# Side-chain choices in a minibinder against an archaeal PadR protein

A tryptophan on a β-strand offered a broad aromatic surface at this site, which also included a helical tyrosine, several arginines and a proline-bearing loop. The target was an archaeal transcription regulator PadR N-terminal domain-containing protein, and the binder was a helical miniprotein of 69 residues.

Target sequence: MFVAMFVDIEHPHEHYKPYHHHPHHKDVEPPPLPPIRGLLSLAILCLIKQKPTYGSQVYQDLKEKFGLAAPRPLIYTLLRRLEKGGLVTSTWEIPESGPARRVYRITEEGLDILKDAAVKLREIIPLIEKIIKAIEEN

Starting binder sequence: SEEEIIGEYINDFYDEADFLLDLLEKGKKEMAARSARNFLRRMGMSKEEFIRRLKDFDADLGRTIERLL

A model of the two together, with the target as the first chain:
Amino acid sequence: MFVAMFVDIEHPHEHYKPYHHHPHHKDVEPPPLPPIRGLLSLAILCLIKQKPTYGSQVYQDLKEKFGLAAPRPLIYTLLRRLEKGGLVTSTWEIPESGPARRVYRITEEGLDILKDAAVKLREIIPLIEKIIKAIEEN
Amino acid sequence: SEEEIIGEYINDFYDEADFLLDLLEKGKKEMAARSARNFLRRMGMSKEEFIRRLKDFDADLGRTIERLL
Repeated sequence: MFVAMFVDIEHPHEHYKPYHHHPHHKDVEPPPLPPIRGLLSLAILCLIKQKPTYGSQVYQDLKEKFGLAAPRPLIYTLLRRLEKGGLVTSTWEIPESGPARRVYRITEEGLDILKDAAVKLREIIPLIEKIIKAIEEN
Repeated sequence: SEEEIIGEYINDFYDEADFLLDLLEKGKKEMAARSARNFLRRMGMSKEEFIRRLKDFDADLGRTIERLL
């Protein structure tokens, strides 16, 4: 269940397919809660919770705070997905020099998702530890 | 350092690519072309390298900007 929660957040049925299938909500459906997936998406959302931020800053902060070196195109894809899912909003800043930057801010729904994720992550830590121990015993 | 300078240059490229994609999704082709030309002027990147990197980021974006430039 808890592994399925992370899989459900990102793309539970796309273990072997590209991520791009869900940049938009599907018709027919959907509850407005968007999928949030994997530790990378949660880490990005945590960074945005701490302060409004933009893609290139997320790249740097993922490395500094989480030790994660994700490809830049993936980070920008995940940021767009988080916005389409309603977990963040964005505005464009036009700096005096350099390109326009899309600045993301967390929403109340994003905060709620983070609170729920923290509870569920804490519940699976003992399971992860047991699995690691079992792998190493041989 | 040289590695930090290269990193900043790459970051500016990705922010520009994201902006161009947003403009094109909104049908603002002239604004996208203007922004791309301004980026090339500021950064000194060759048009060929810029288009190649845009295609790697998003193939349709790269082809569209190539046609507009």

All structures and binding effects described here were computed, and none was tested experimentally.

Initially, helix 2 of the binder supplied most of the interface. Its Y14, with F57 from helix 4, lay against target P73 and Y76, while its D15, D18 and D22 paired with target arginines. Each candidate was made from the best design so far and compared with it.

## N to F at position 11, D to M at 15, F to Y at 57

The predicted effect of these mutations was negative. Binder loop residue N11 had hydrogen-bonded to target R72, and binder D15 to target S56 and Y76. Hydrophobic replacements could not offer those bonds, but the candidate had no reliable pose, and no single mutation could be blamed.

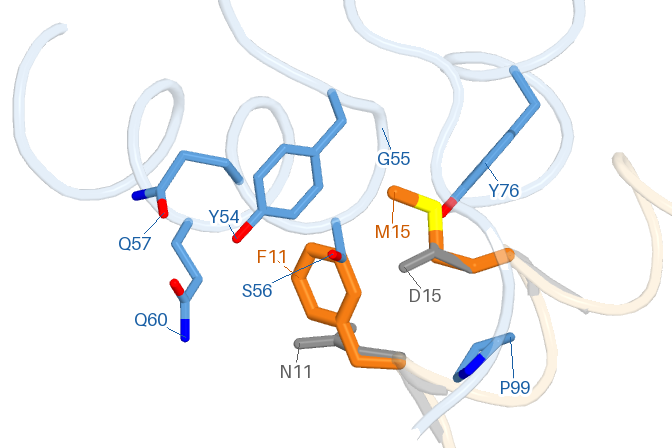
D to M at 15 and N to F at 11, overlaid on the earlier pose near target S56, Y76 and P99, with old side chains gray, new ones orange and target residues blue. Throughout, dashed lines are the polar contacts of just the one model drawn; the description keeps to bonds found in a majority of the models.

## D to W at positions 15 and 22, F to H at 57

This candidate was expected to be a weaker binder. The two aspartates had formed salt bridges with target R101 and R102, respectively. Bulky neutral rings may have suited that basic surface poorly, although their placement was uncertain and the histidine could also have contributed.

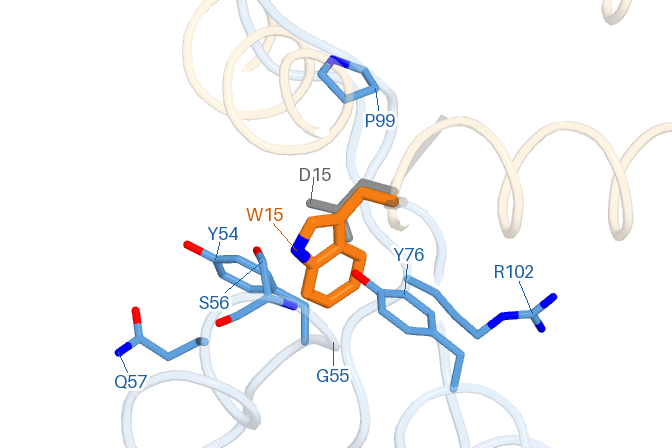
D to W at 15, overlaid on the earlier pose near target S56, Y76 and R102.

## D to T at position 12, D to E at 18, F to S at 57

Together, these mutations were expected to hurt. Binder loop residue D12 had touched target P99, and binder D18 had bridged target R80 and R102. Glutamate kept the charge at a longer reach, while serine gave up the ring beside target P73 and Y76. Either might have mattered, but no dependable pose emerged.

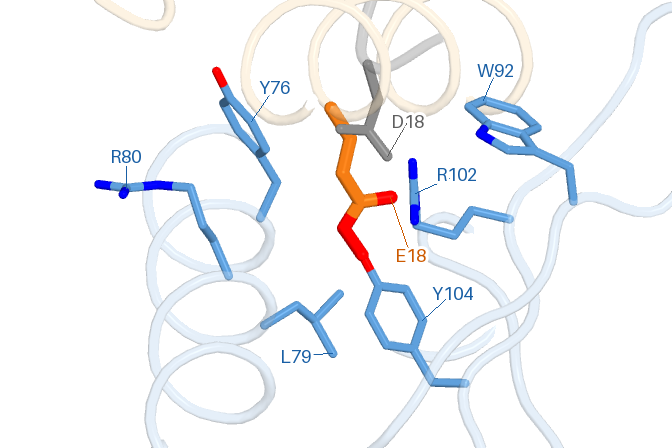
D to E at 18, with target Y76, R80 and R102.

## R to L at position 42

Leucine in helix 3 had a negative predicted effect. Binder R42 had rested against target G98, which a shorter, nonpolar side chain might not reach. The candidate could not be placed with confidence, leaving the cause unclear.

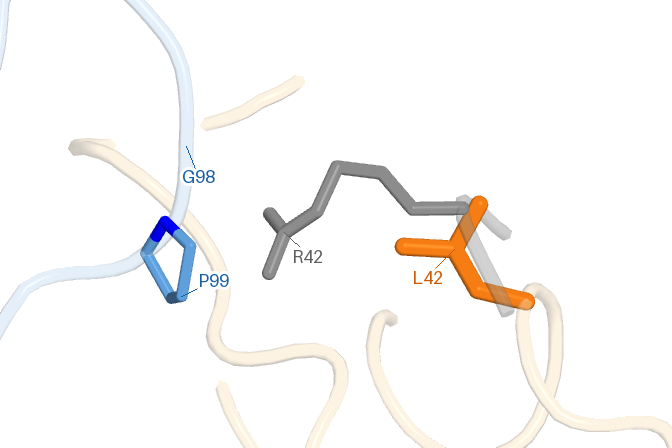
R to L at 42, beside target G98 and P99.

## D to Y at position 15

Tyrosine at this helix 2 position was expected to weaken binding. Binder D15 had combined hydrogen bonds with a salt bridge to target R101. The new contacts were unresolved, but this single mutation suggested that a hydroxyl on a large ring could not replace a compact carboxylate.

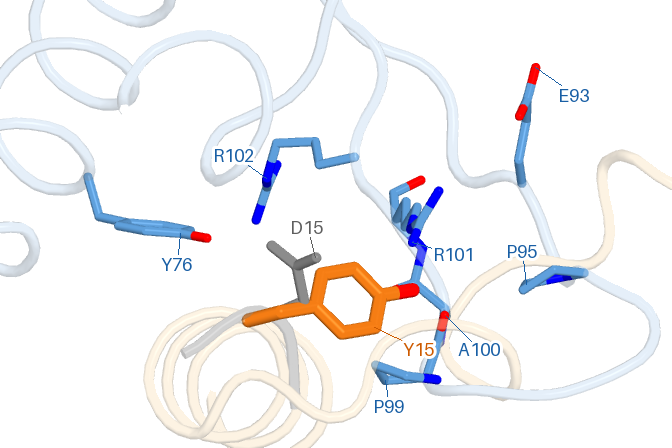
D to Y at 15, overlaid on the earlier pose near target Y76, P99 and R101.

## D to W at position 15

Tryptophan alone was also expected to hurt. It removed the acid that had engaged target S56, Y76 and R101, and gave no trustworthy pose. Lost charge, added bulk or both could have been responsible.

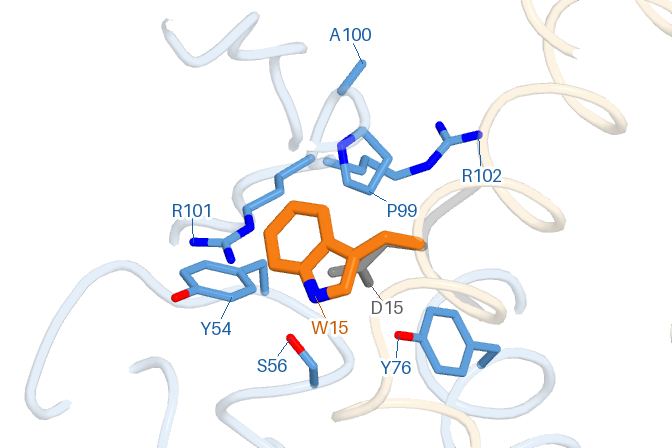
D to W at 15, superimposed on the earlier pose beside target S56, Y76 and R101.

## Y to L at position 14, D to R at 15, E to M at 16

The predicted effect of changing these helix 2 neighbors was negative. Leucine removed the ring that had lain across target R72, P73 and Y76, and arginine reversed the charge facing target R101. Repulsion was plausible, but the geometry was uncertain and the effects inseparable. The starting binder remained the best design so far.

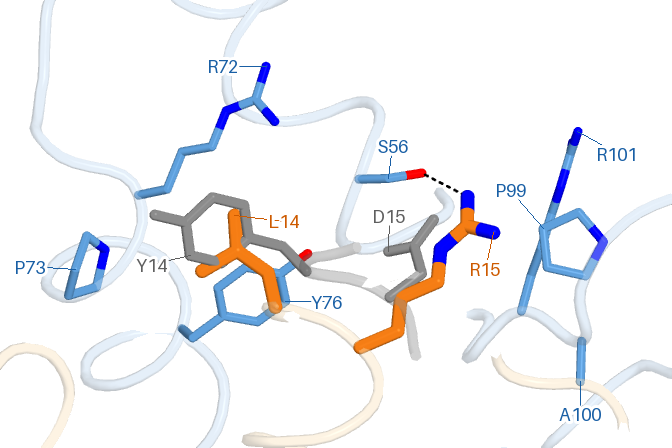
D to R at 15 and Y to L at 14, with target R72, P73, Y76 and R101.

## E to Q at position 16

Glutamine in helix 2 was expected to make a much stronger binder, and it was carried forward. Binder E16 had leaned on target P99, whereas Q16 made no lasting contact. The pose shifted: binder I10 and N11 left target R72, and N11 also left target S56. In helix 1, binder I6 now met target W92 and I94, and binder Y9 reached I94 too.

Swapping an acid for a similarly sized amide therefore seemed to act indirectly, perhaps by favoring an orientation that covered more hydrophobic surface.

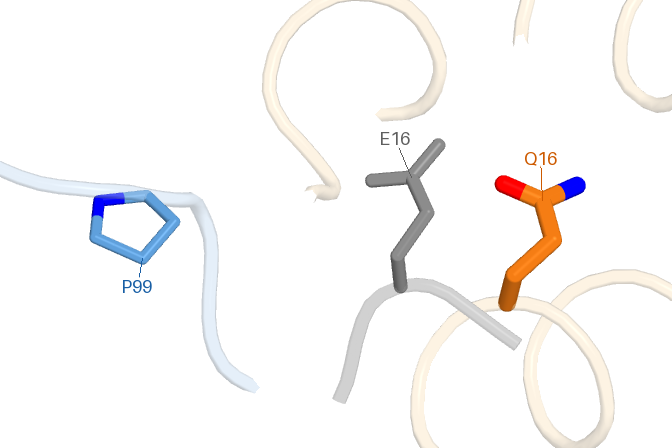
E to Q at 16, with target P99.

## F to H at position 19

Histidine at this helix 2 position was expected to hurt. Both rings lay against target W92, so the contacts alone did not explain the difference. The larger, less polar phenylalanine probably made a better partner for the indole.

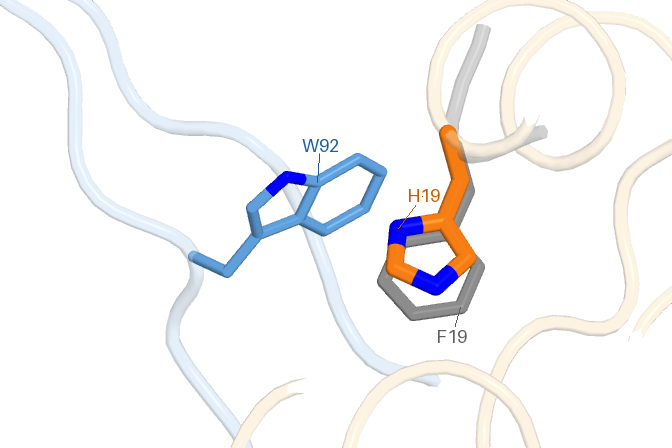
F to H at 19, beside target W92.

## N to S at position 11

The predicted effect of serine was about neutral, and it was not kept. In the shifted pose, binder loop residue N11 rested on target P99, which the shorter serine only grazed. Close packing there apparently contributed little.

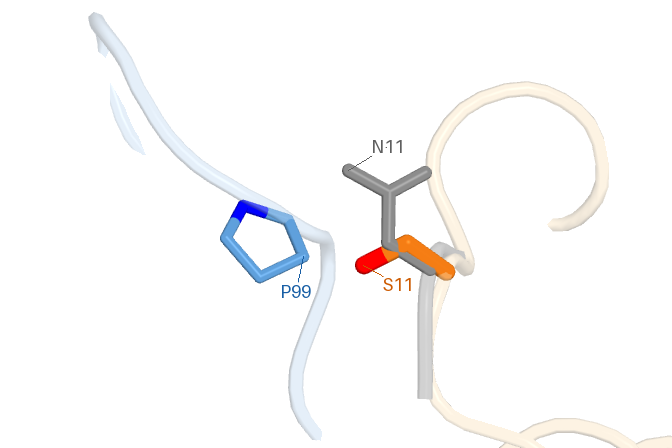
N to S at 11, beside target P99.

## D to N at position 18

With asparagine in helix 2, the candidate was expected to bind more weakly. Binder D18 had touched target Y76 and formed salt bridges with target R80 and R102. N18 offered only hydrogen bonds to R80. Binder I6 also lost target I94, and binder D15 lost its bond to Y76. Because side-chain size hardly changed, the missing charge was the likely cause.

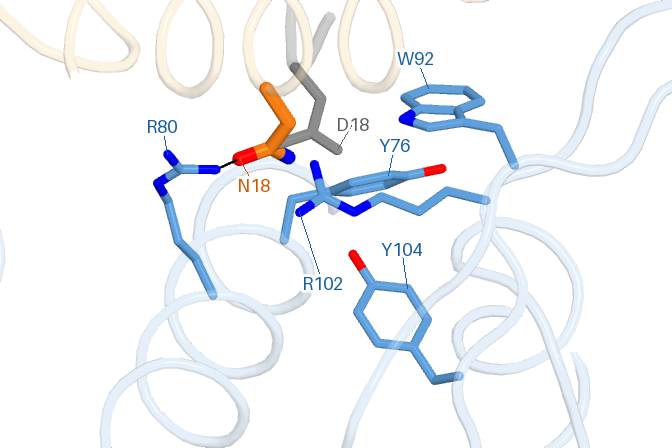
D to N at 18, among target Y76, R80 and R102.

## I to E at position 5, Y to H at 9, N to D at 38

The predicted effect was positive, and all three mutations joined Q16 in the best design so far. In helix 1, binder E5 settled against target I94, which I5 had only brushed. Binder H9 preserved the tyrosine's packing with target I94 and A100 and its backbone hydrogen bond to A100. Position 38, in helix 3, had no persistent contact before or after.

Glutamate's longer reach may have helped, as may extra negative charge on a binder facing arginines, but the gain could be assigned only to the group.

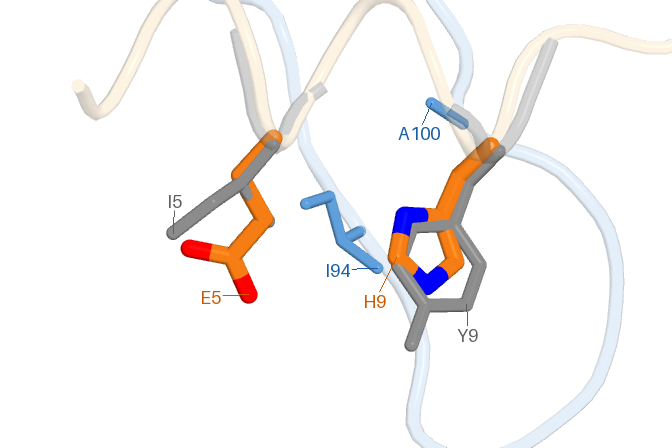
Y to H at 9 and I to E at 5, with target I94 and A100.

## E to V at position 5, H to Y at 9, Y to W at 14

This combination was expected to hurt. Binder V5 scarcely reached target I94, while Y9 and W14 kept their predecessors' partners. Binder D12 lost the salt bridge it had by then formed with target R72. New links from binder D15 to target R101 and from binder D18 to target R80 apparently did not compensate.

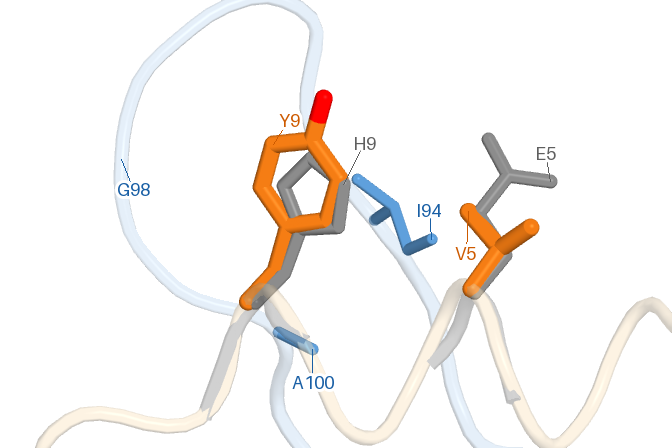
H to Y at 9 and E to V at 5, near target I94, G98 and A100.

## M to K at position 43

Lysine in helix 3 left predicted binding essentially unchanged, so methionine stayed. Neither side chain engaged the target consistently. Binder E25 lost its salt bridge with target R80, suggesting that this pairing was dispensable.

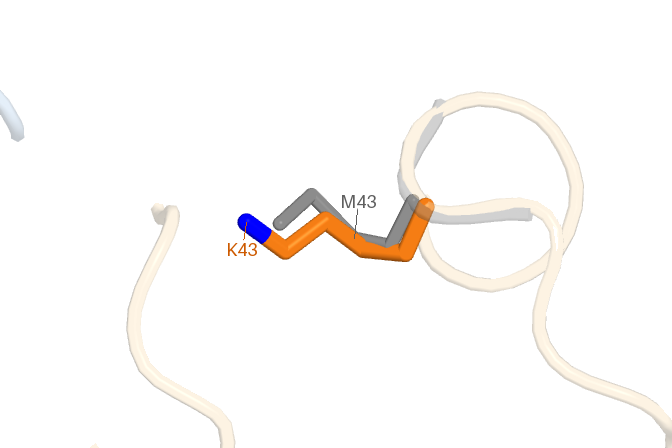
M to K at 43, with the old binder overlaid on the new pose and no target residue close enough to draw.

## D to M at position 15

Methionine had a strongly negative predicted effect. It lay against target W92 and R101 but gave up the aspartate's hydrogen bond to target Y76, and binder D12 lost its salt bridge with target R72. As with the aromatic replacements, a larger side chain seemed a poor exchange for this small helix 2 acid.

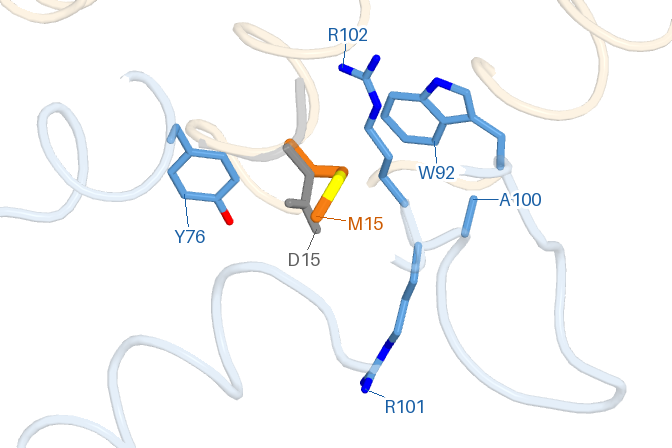
D to M at 15, among target Y76, W92 and R101.

## I to F at position 6

Phenylalanine in helix 1 was expected to give a far weaker binder. Binder I6 had fitted against target W92 and I94, but F6 held neither. The pose moved, pulling binder E5 and H9 off I94 and breaking the backbone bond to target A100. Binder N11 returned to target S56, and binder D12 and Q16 met target P99, recalling the starting arrangement. The flat ring probably could not fit where branched isoleucine had.

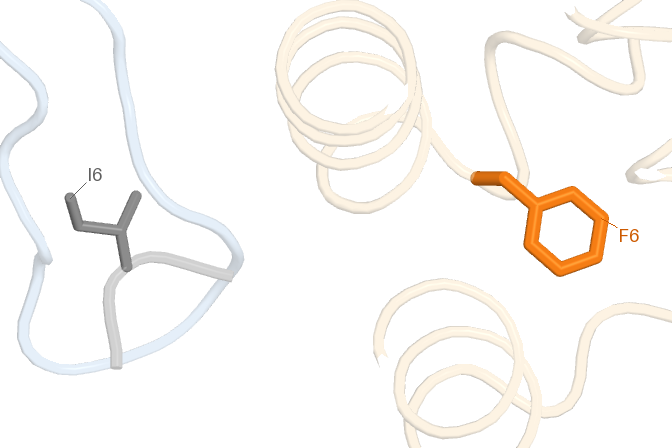
I to F at 6, with the old binder overlaid on the new pose and no target residue within drawing range.

## N to L at position 11

Leucine in the binder loop was expected to hurt considerably. It contacted target A100 in place of P99. The backbone hydrogen bond with A100 passed from binder H9 to I10, and binder I6 lost target I94. Since serine had been tolerated, the trouble probably came from a larger hydrophobic group realigning the loop.

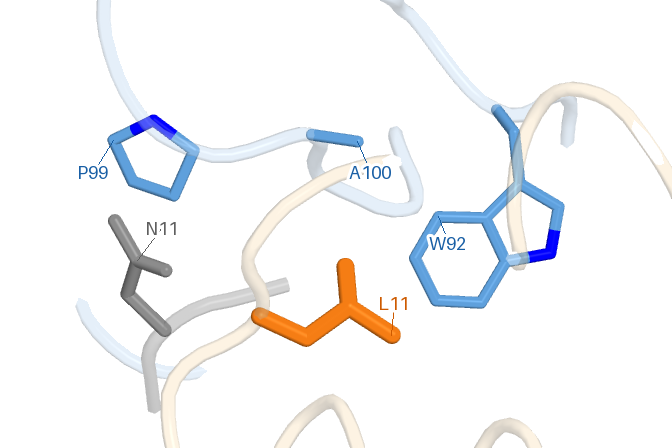
N to L at 11, with target W92, P99 and A100.

## D to N at position 12, D to S at 15, F to W at 57

The predicted effect was strongly negative. Binder N12 lost the aspartate's salt bridge to target R72, and binder S15 only skimmed target Y76 and W92. In helix 4, binder W57 retained the packing with target P73 and Y76 and added hydrogen bonds to target T77 and the P73 backbone. Losing the acids may have outweighed those additions, though W57 was never tried alone.

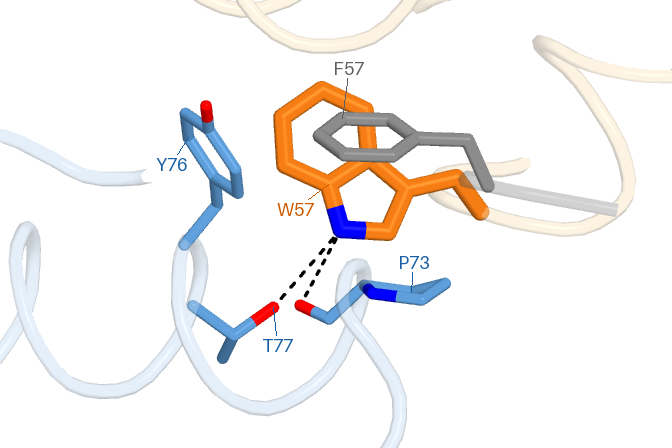
F to W at 57, beside target P73, Y76 and T77.

## E to S at position 5, D to A at 12, Y to T at 14

These smaller side chains were expected to weaken binding greatly. They replaced the groups that had touched target I94, paired with target R72 and covered target P73 and Y76, respectively. Trimming helix 1, the loop and helix 2 together probably removed too much support, but no reliable pose showed which loss mattered most.

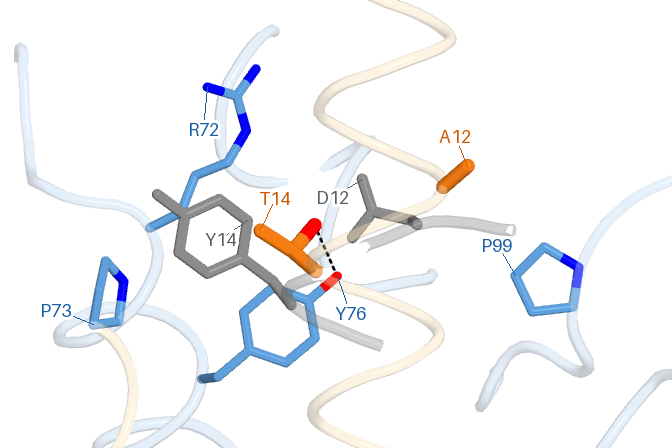
Y to T at 14 and D to A at 12, with target R72, P73 and Y76.

## The final design and what the target favored

The best design overall combined E to Q at position 16 with I to E at 5, Y to H at 9 and N to D at 38. It had a confidently modeled interface and was expected to be a much stronger binder than the start.

Final binder sequence: SEEEEIGEHINDFYDQADFLLDLLEKGKKEMAARSARDFLRRMGMSKEEFIRRLKDFDADLGRTIERLL

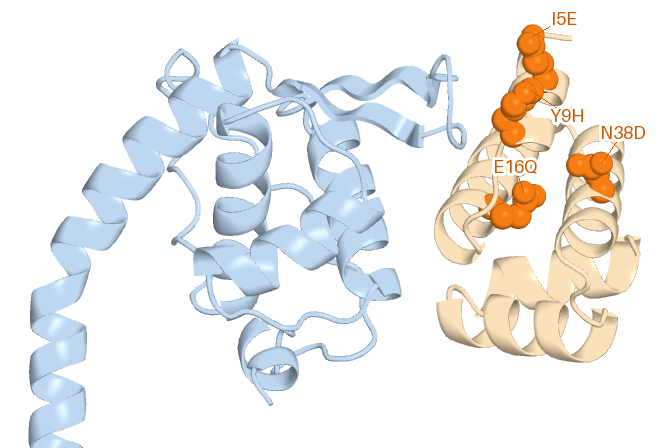
The whole final complex, with the target pale blue, the binder pale orange and side chains that differ from the start as orange spheres.

The predictions favored well-fitted hydrophobic groups around target W92 and I94, particularly isoleucine at binder position 6 and phenylalanine at 19. Binder I10, E5 and H9 extended this patch, with H9 bonding through its backbone to target A100. Binder Y14 and F57 supplied aromatic cover for target P73 and Y76, although neither was varied alone.

The polar surface favored short acids: binder D18 for target R80 and R102, and binder D15 for target Y76. Binder D12 and D22 also paired with arginines, with less direct evidence of their value. Glutamine was preferred to glutamate at binder position 16, and small polar residues suited position 11.

The models argued against neutralizing binder D18, replacing D15 with a bulky residue, or using phenylalanine at 6, leucine at 11 or histidine at 19. They favored keeping helix 1 seated on the target's hydrophobic patch while the acids of helix 2 held their polar partners.